Reshaping a minibinder against cytidine deaminase

The starting design was an 89-residue helical minibinder set against cytidine deaminase from Paracoccaceae.

The target sequence: MSLKAAATAVRLNAHAPYSNFQVGAAIRAASGQVYVGCNVENVAYPEGTCAEAGAIAAMVAAGETRLTEVFVIADCPSPIPPCGGCRQKLAEFGAGDVTVTLATIDGHEQETTIGDLLPGKFDASHMDRS

The starting binder: GKYRREYEKYAENPMKAYSYLSYALQKAPPDDEDFLEAVRDSFRRVGEQFGAERFARRYERKFRRAFRRGDRFRAYDYFDEFMSHFFKF

Here is the predicted structure of the unmutated complex.
């Protein structure tokens, strides 16, 4: 199954009544298995969880701890990176060269890597490519 | 101008606005006051939504100062840090 198809489908399940911003994520584990997650908001905003955290939780619950590809999709005019907390969560389970694709539902995509998402890696040369 | 007109399509959804403005941040020249007005409005709306107007004004000033000196990376960081304080995505 493509990560794009999986992330696209799970996005529709997001519980995002406070932002009205549904995000879907799909990750591929080292086994080749795909795990999905979507953002889950809370009235106590700090208690919400991002889509990537959900996918990671599913992967770890299945006994797997290494991811090899990430796809994230939202309904927005331009792809946005995961929030800082989610970048760090991805880094715990994936190598720096793991591809992260950030997509919009109308077809814009931007590729980056876990390593490039970490603090201090998003420099002016990456901004020029965008 | 064009940044404010396009921003207005998304202004009522702060995350979509953030998405557009982060893209526009890559293109707008450092002295583009039309872009800066759109960003200021975005910070204001989030600040009002969460009762955090003083916090929002502080981050908007940090963004604006970084953007005007051409430091797009730092400007983006301030915006990302601000939005991540309130939204999990």
């Amino acid at each position: 199954m493509s990560l794009k198809a999986a992330a696209t489908a799970v996005r529709l399940n997001a519980h995002a009544p406070y932002s009205n911003f549904q995000v879907g994520a799909a990750i591929r584990a080292a086994s080749g298995q795909v795990y999905v997650g979507c953002n889950v908001e809370n009235v106590a905003y700090p208690e919400g969880t991002c889509a990537e955290a959900g996918a990671i939780a599913a992967m770890v619950a299945a006994g797997e701890t290494r991811l090899t590809e990430v796809f994230v999709i939202a309904d927005c005019p331009s792809p946005i990176p995961p929030c800082g907390g989610c970048r760090q969560k991805l880094a715990e389970f994936g190598a720096g060269d793991v591809t992260v694709t950030l997509a919009t539902i109308d077809g814009h995509e931007q590729e980056t890597t876990i390593g490039d998402l970490l603090p201090g890696k998003f420099d002016a040369s990456h901004m020029d490519r965008s | 101008g064009k940044y404010r007109r396009e921003y207005e399509k998304y202004a009522e959804n702060p995350m979509k606005a953030y998405s557009y403005l982060s893209y526009a941040l890559q293109k707008a020249p450092p002295d583009d006051e039309d872009f800066l007005e759109a960003v200021r409005d975005s910070f204001r709306r989030v600040g009002e939504q969460f009762g955090a107007e003083r916090f929002a004004r502080r981050y908007e000033r940090k963004f604006r100062r970084a953007f005007r000196r051409g430091d797009r990376f730092r400007a983006y960081d301030y915006f990302d840090e601000f939005m991540s304080h309130f939204f999990k995505f």

The binder's second helix lay along the target's loop from D75 to I80. At its far end, the binder's fifth helix met target R87, and a short tail reached the target's loops around G48 and C83. All the structures that follow were predicted by computer, and every outcome reflects a calculation on the modelled interface, not a measurement.

The first design carried D80E, in the fifth helix, where the aspartate formed a salt bridge with target R87. The mutation was favored by the calculation and entered the working design. The glutamate gave up that bridge, packed against target C83 and hydrogen-bonded to the backbone of target G84, while binder F89 gained a backbone hydrogen bond with C83 and left target F21. The extra methylene probably let the carboxylate reach a better partner.

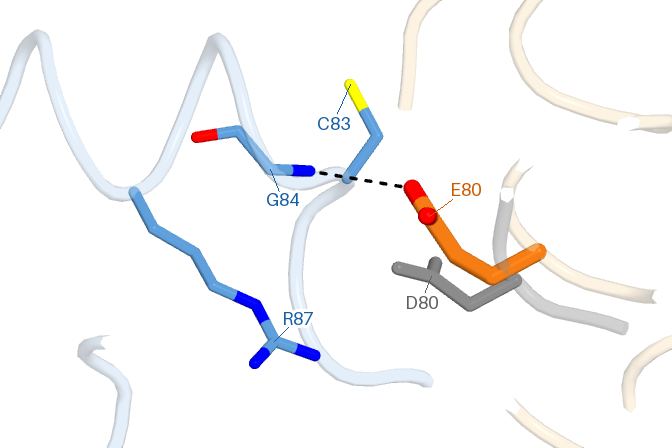
D80E beside target C83, G84 and R87, with the old side chain gray, the new one orange and the target's residues blue. Each close-up shows one of several predicted models, with close polar atoms joined by dashes; only those that persist from model to model count as bonds in the text.

K27E reversed a charge in the second helix, at a lysine with no steady target contact. It was predicted to be neutral and was not kept. The glutamate found no partner either, which may explain the indifference, although binder F73 slipped away from target F122.

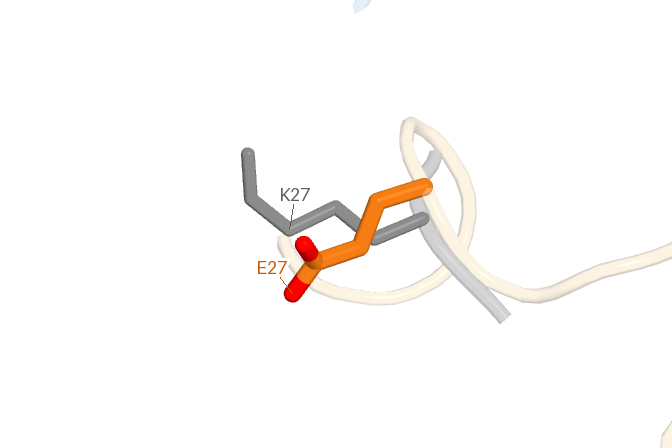
K27E, with no target residue close enough to be drawn.

Next came F73R, replacing the fifth-helix phenylalanine that rested on target F122. This was predicted to stabilize the complex, and it joined D80E in the working design. The arginine made no steady contact, so the contacts did not explain the gain. Perhaps a polar side chain was better suited to a partly exposed position.

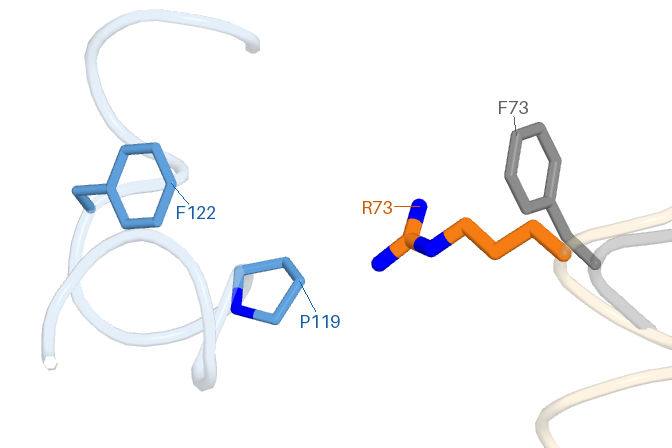
F73R near target P119 and F122.

K16R/Y23H/S84K changed both of those helices. Binder K16 had packed against target D75 and formed a salt bridge with it, Y23 had leaned on target S78, and S84 had grazed target C83. The calculation strongly disfavored the combination. R16 kept the bridge without the packing, H23 still met S78, K84 pressed on C83, and binder E80 paired with target R87. This design alone could not show which mutation was responsible.

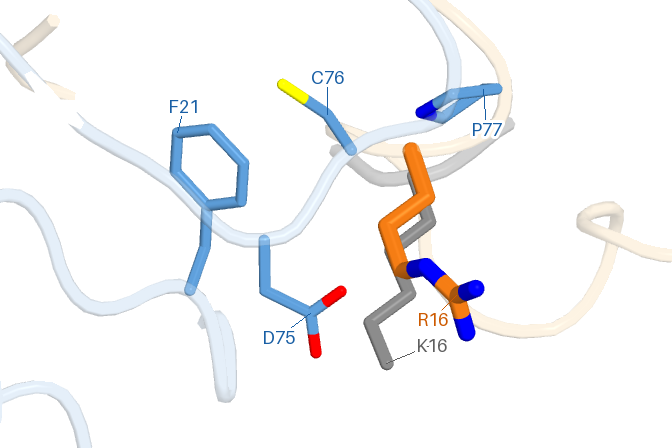
K16R with target F21, D75, C76 and P77.

F89I altered the binder's terminal residue, which packed on target P82 and C83 and shared a backbone hydrogen bond with the latter. The result was a predicted loss. Isoleucine abandoned those contacts for target F21, which binder K16 now touched too. A shorter, branched side chain apparently could not sit where the flat ring had.

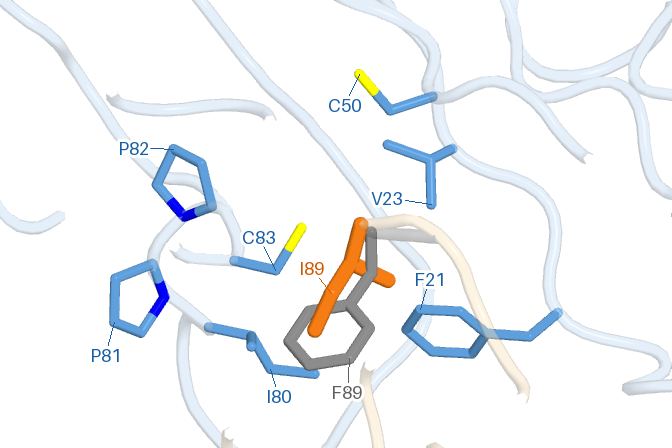
F89I among target F21, I80, P82 and C83.

K16G removed the side chain that paired with target D75 in the working design. It was predicted to be deleterious. Glycine only brushed target P77, and binder N13 lost its hydrogen bond to the backbone of target N20. The missing charge pair was a likely cause, though glycine also tends to weaken helices.

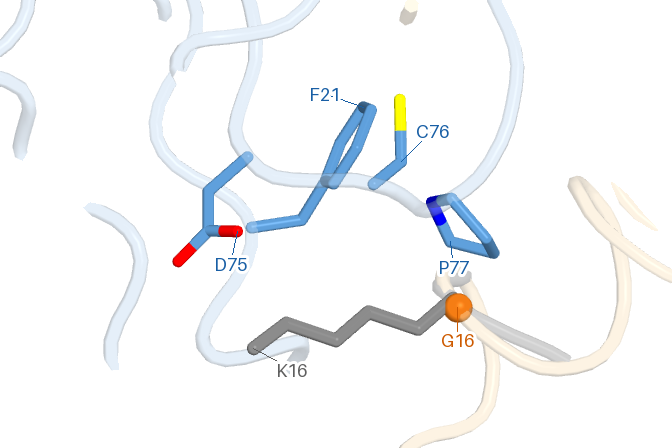
K16G near target F21, D75 and P77.

S84A/F87L/K88H concentrated on the binder's C-terminal end. S84 had lightly touched target C83, F87 had rested on target S19, and K88 had stretched along target P46, G48, T49 and C50. This design underperformed badly in silico. A84 had no steady contact, L87 merely skimmed C83, and H88 made only glancing contact with target N39, Y45, P46 and G48. The whole tail seemed to have loosened, with no single mutation identifiable as the cause.

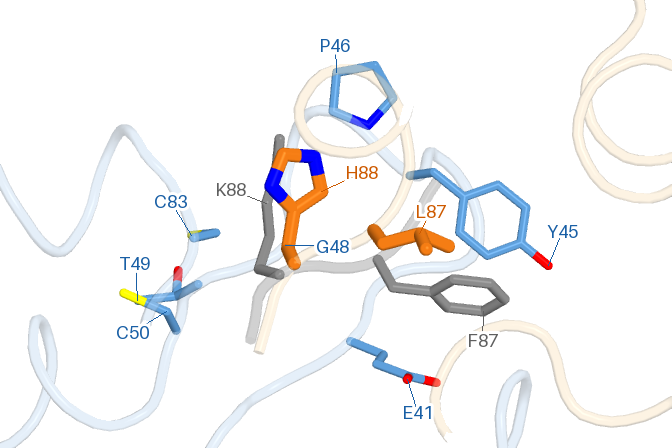
K88H and F87L with target Y45, P46, G48, T49, C50 and C83.

S84K was then made by itself, at the serine just within reach of target C83. It was predicted to destabilize the complex severely. The lysine packed on C83 and binder E80 gained a salt bridge with target R87, so the contacts looked, if anything, richer. A long, charged side chain may have been costly to fit into so close a space. This mutation could have accounted for the loss in K16R/Y23H/S84K, leaving the other two unresolved.

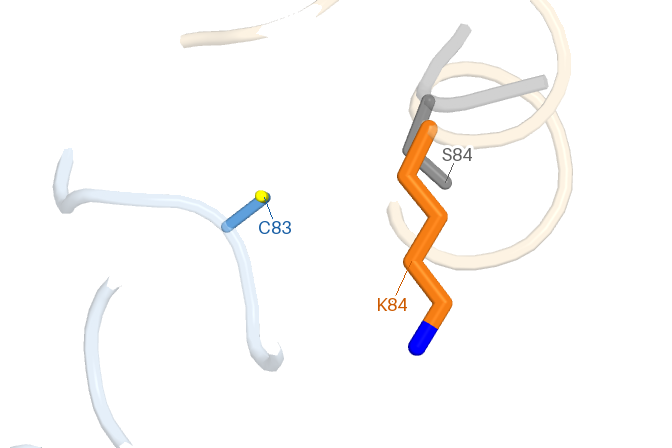
S84K next to target C83.

In Y10Q/E80Q/F89M, the residues replaced were a first-helix tyrosine lying on target P77, the glutamate at target C83 and G84, and the ring on target P82 and C83. A large predicted loss followed. Q10 still packed on P77, Q80 moved its hydrogen bond to the backbone of P82, and M89 held only C83. Binder K16 also displaced binder S19 as a contact of P77. Losing the rings, the negative charge or both may have contributed.

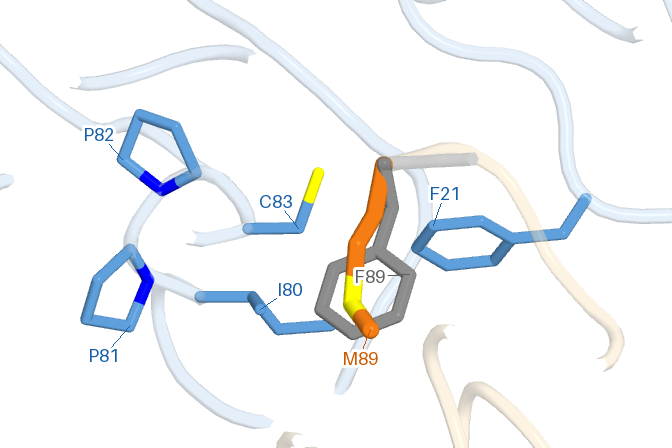
F89M with target F21, I80, P82 and C83.

Y10W/Y20F/E80D changed the tyrosines near target P77, Y10 in firm contact and Y20 at the margin, and shortened the acid that reached target G84. It was heavily disfavored by the calculation. The new rings met P77 much as before, but D80 only grazed target C83, G84 and R87. That agreed with a need for glutamate's reach, although the aromatic swaps could also have mattered.

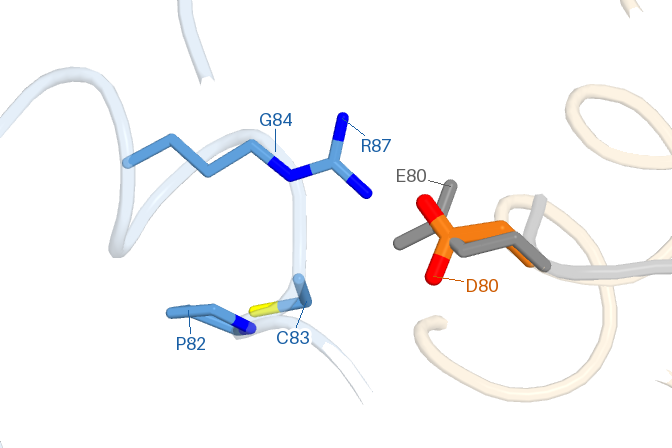
E80D facing target P82, C83, G84 and R87.

Y10F/Y20F/F89L took the hydroxyls from those same tyrosines beside target P77 and replaced the ring on target P82 and C83. The combination was predicted to be highly deleterious. Contacts with P77 were unchanged, L89 kept its packing and backbone hydrogen bond at C83 but lost P82, and binder E80 bridged to target R87. Such modest shifts hardly explained the size of the loss.

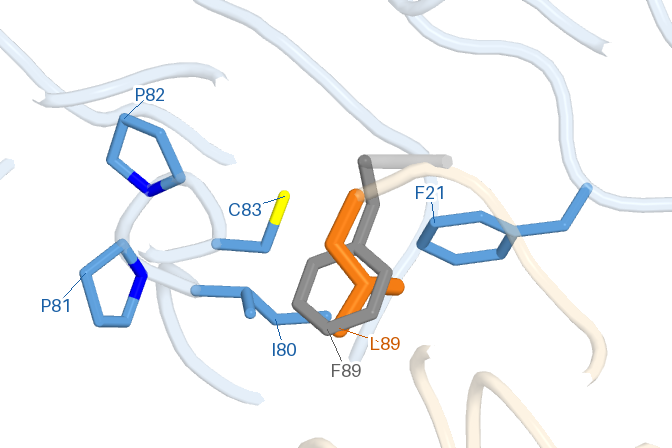
F89L beside target F21, P81, P82 and C83.

K16A returned to the lysine paired with target D75. It underperformed the working design in silico. Alanine barely reached target P77, binder N13 again let go of target N20, and binder K88 left target P46. Since alanine suits helices well, the losses with both small residues pointed to the lysine side chain and its salt bridge.

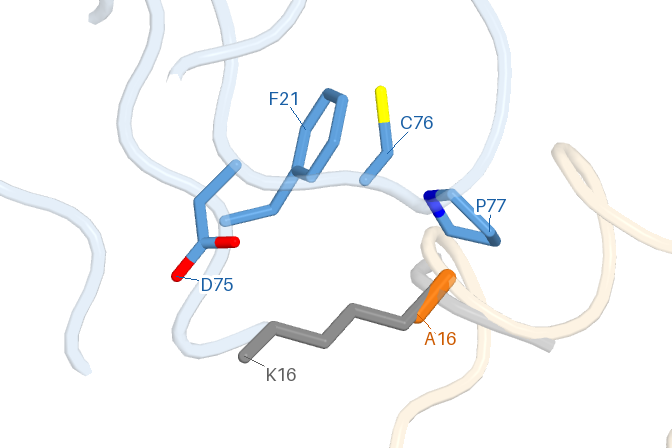
K16A with target F21, D75, C76 and P77.

F89L was next made alone, again replacing the ring that covered target P82 and C83. The calculation disfavored it. Leucine held C83 but not P82, and binder F86 lost target Y45, though binder E80 gained the bridge to target R87. As with isoleucine, hydrophobicity without a ring seemed insufficient. The loss was smaller than with Y10F/Y20F/F89L, suggesting that at least one tyrosine swap had added a cost.

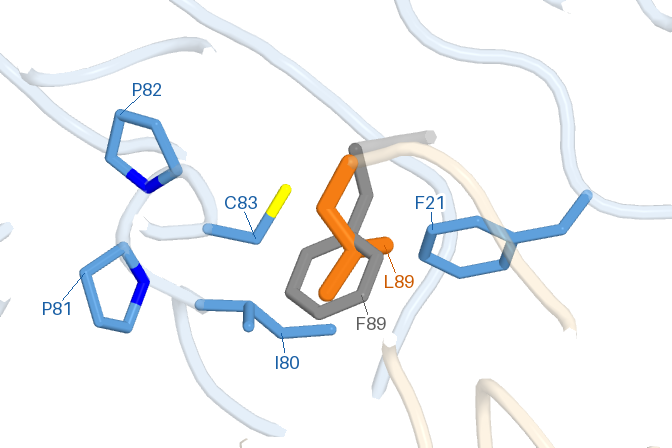
F89L among target I80, P81, P82 and C83.

Y10F/Y18S/F89G altered the binder rings that lay, respectively, on target P77, on I80, and on P82 and C83. The outcome was a steep predicted loss. F10 stayed on P77, S18 scarcely touched I80, and G89 made only a backbone hydrogen bond with target A51. Binder Y23, E80 and K88 lost their respective holds on target S78, G84 and P46. New contacts to target F21 and N39 apparently could not offset the loss of so much nonpolar surface.

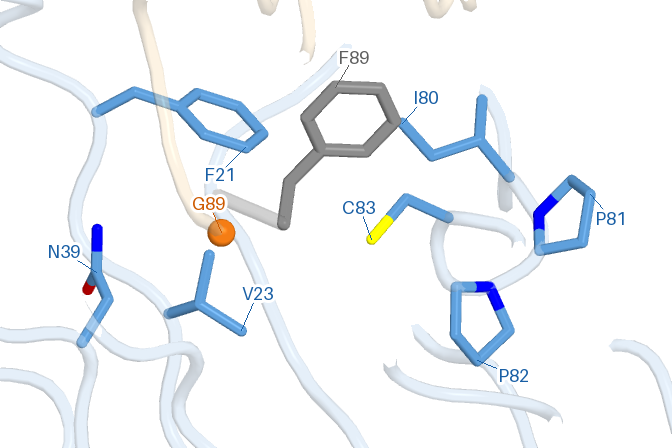
G89 of the F89G mutation near target F21, N39, I80, P82 and C83.

K88Y put a ring in place of the tail lysine running along target P46, G48, T49 and C50. It was predicted to destabilize the complex. The tyrosine packed on target Y45, G48, T49 and C50 and hydrogen-bonded to the backbone of Y45 and G48, but P46 was released and binder F86 lost Y45. The loop may prefer a slender, positive side chain, since the new hydrogen bonds brought no net benefit.

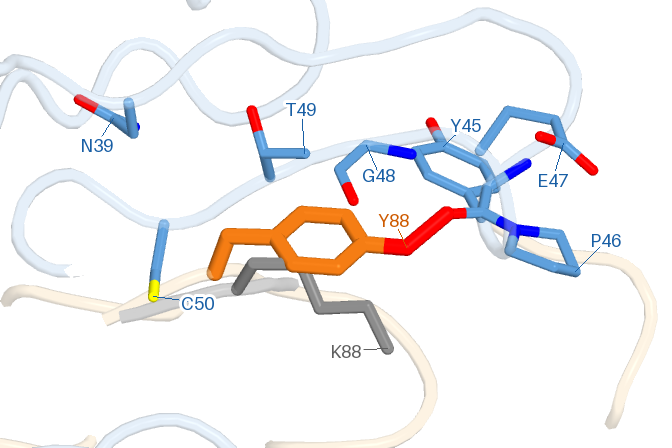
K88Y along target Y45, P46, G48, T49 and C50.

E80L/S84V/F89Y changed residues that all touched target C83, the glutamate also bonding to target G84 and the phenylalanine covering target P82. This set was predicted to be deleterious. Y89 packed broadly on target F21, I80, P82 and C83 and hydrogen-bonded to the backbone of P81, while V84 packed on C83. L80, however, barely met C83 and target R87, and binder Y18 left target I80. Leucine's inability to hydrogen-bond was one plausible cost, but it was not isolated.

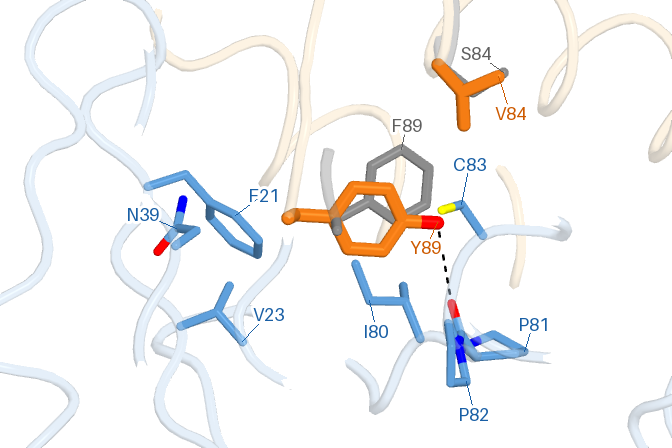
F89Y and S84V with target F21, I80, P81, P82 and C83.

Y10W/Y20I/F89L revisited the tyrosines at target P77 and the ring on target P82 and C83. It fell far behind the working design in silico. W10, I20 and binder K16 all packed on P77, binder S19 lost both C76 and P77 of the target, and L89 moved over to target F21. Crowding around the proline may have added to the cost already seen for leucine.

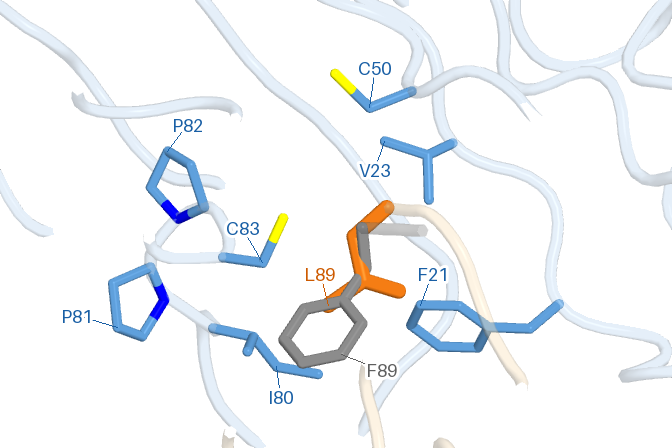
F89L near target F21, V23, P82 and C83.

Q26P/F55Y/F89Y combined mutations in the second and fourth helices, at residues without steady target contacts, with another replacement of the ring on target P82 and C83. It was predicted to be beneficial and became the working design. P26 brushed target A124 and S125, Y55 stayed out of contact, and Y89 packed on target F21, I80 and C83. Binder K27 gained a salt bridge with target D128, H85 met target Y45, and K88 exchanged target C50 for a backbone hydrogen bond to N39. The proline may have adjusted the helix while tyrosine preserved a terminal ring, but the credit could not be divided.

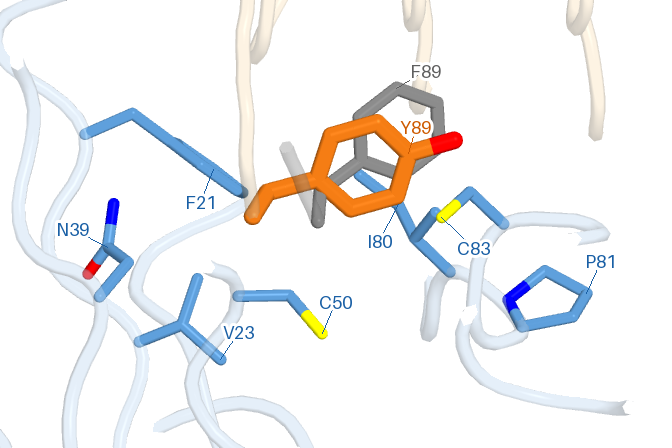
F89Y among target F21, N39, I80, P81 and C83.

That design, Q26P/F55Y/F73R/D80E/F89Y relative to the start, was the best overall. It far outperformed the starting design in silico, with a confidently predicted interface.

Its sequence: GKYRREYEKYAENPMKAYSYLSYALPKAPPDDEDFLEAVRDSFRRVGEQFGAERYARRYERKFRRAFRRGDRRRAYDYFEEFMSHFFKY

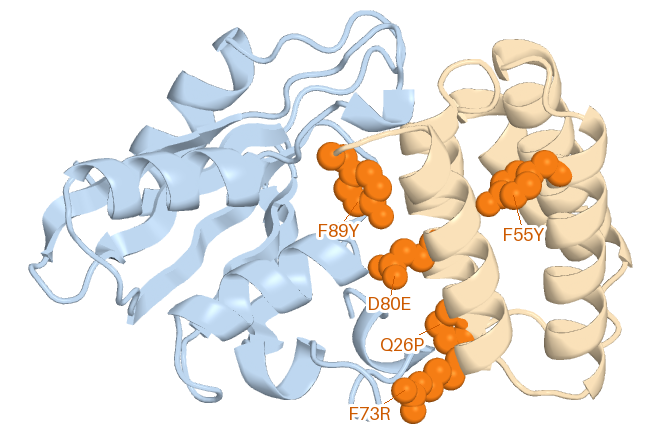
The final complex, with the target pale blue, the binder pale orange and side chains that differ from the start as orange spheres.

So what does this target want? The predictions favored a lysine at binder position 16 to pair with target D75, a glutamate at 80 beside target C83 and R87, a lysine at 88 along the target's P46 to T49 loop, and an aromatic ring at 89 against target C83. They also preferred arginine to phenylalanine at 73, and in the final model it hydrogen-bonded to the backbone of target G120. Serine was retained at 84, as were the tyrosines at 10, 18 and 20, though those were only ever changed in combination. The calculations argued against tiny residues at 16, lysine at 84, tyrosine at 88 and aliphatic replacements at 89, even where a mutation appeared to add contacts.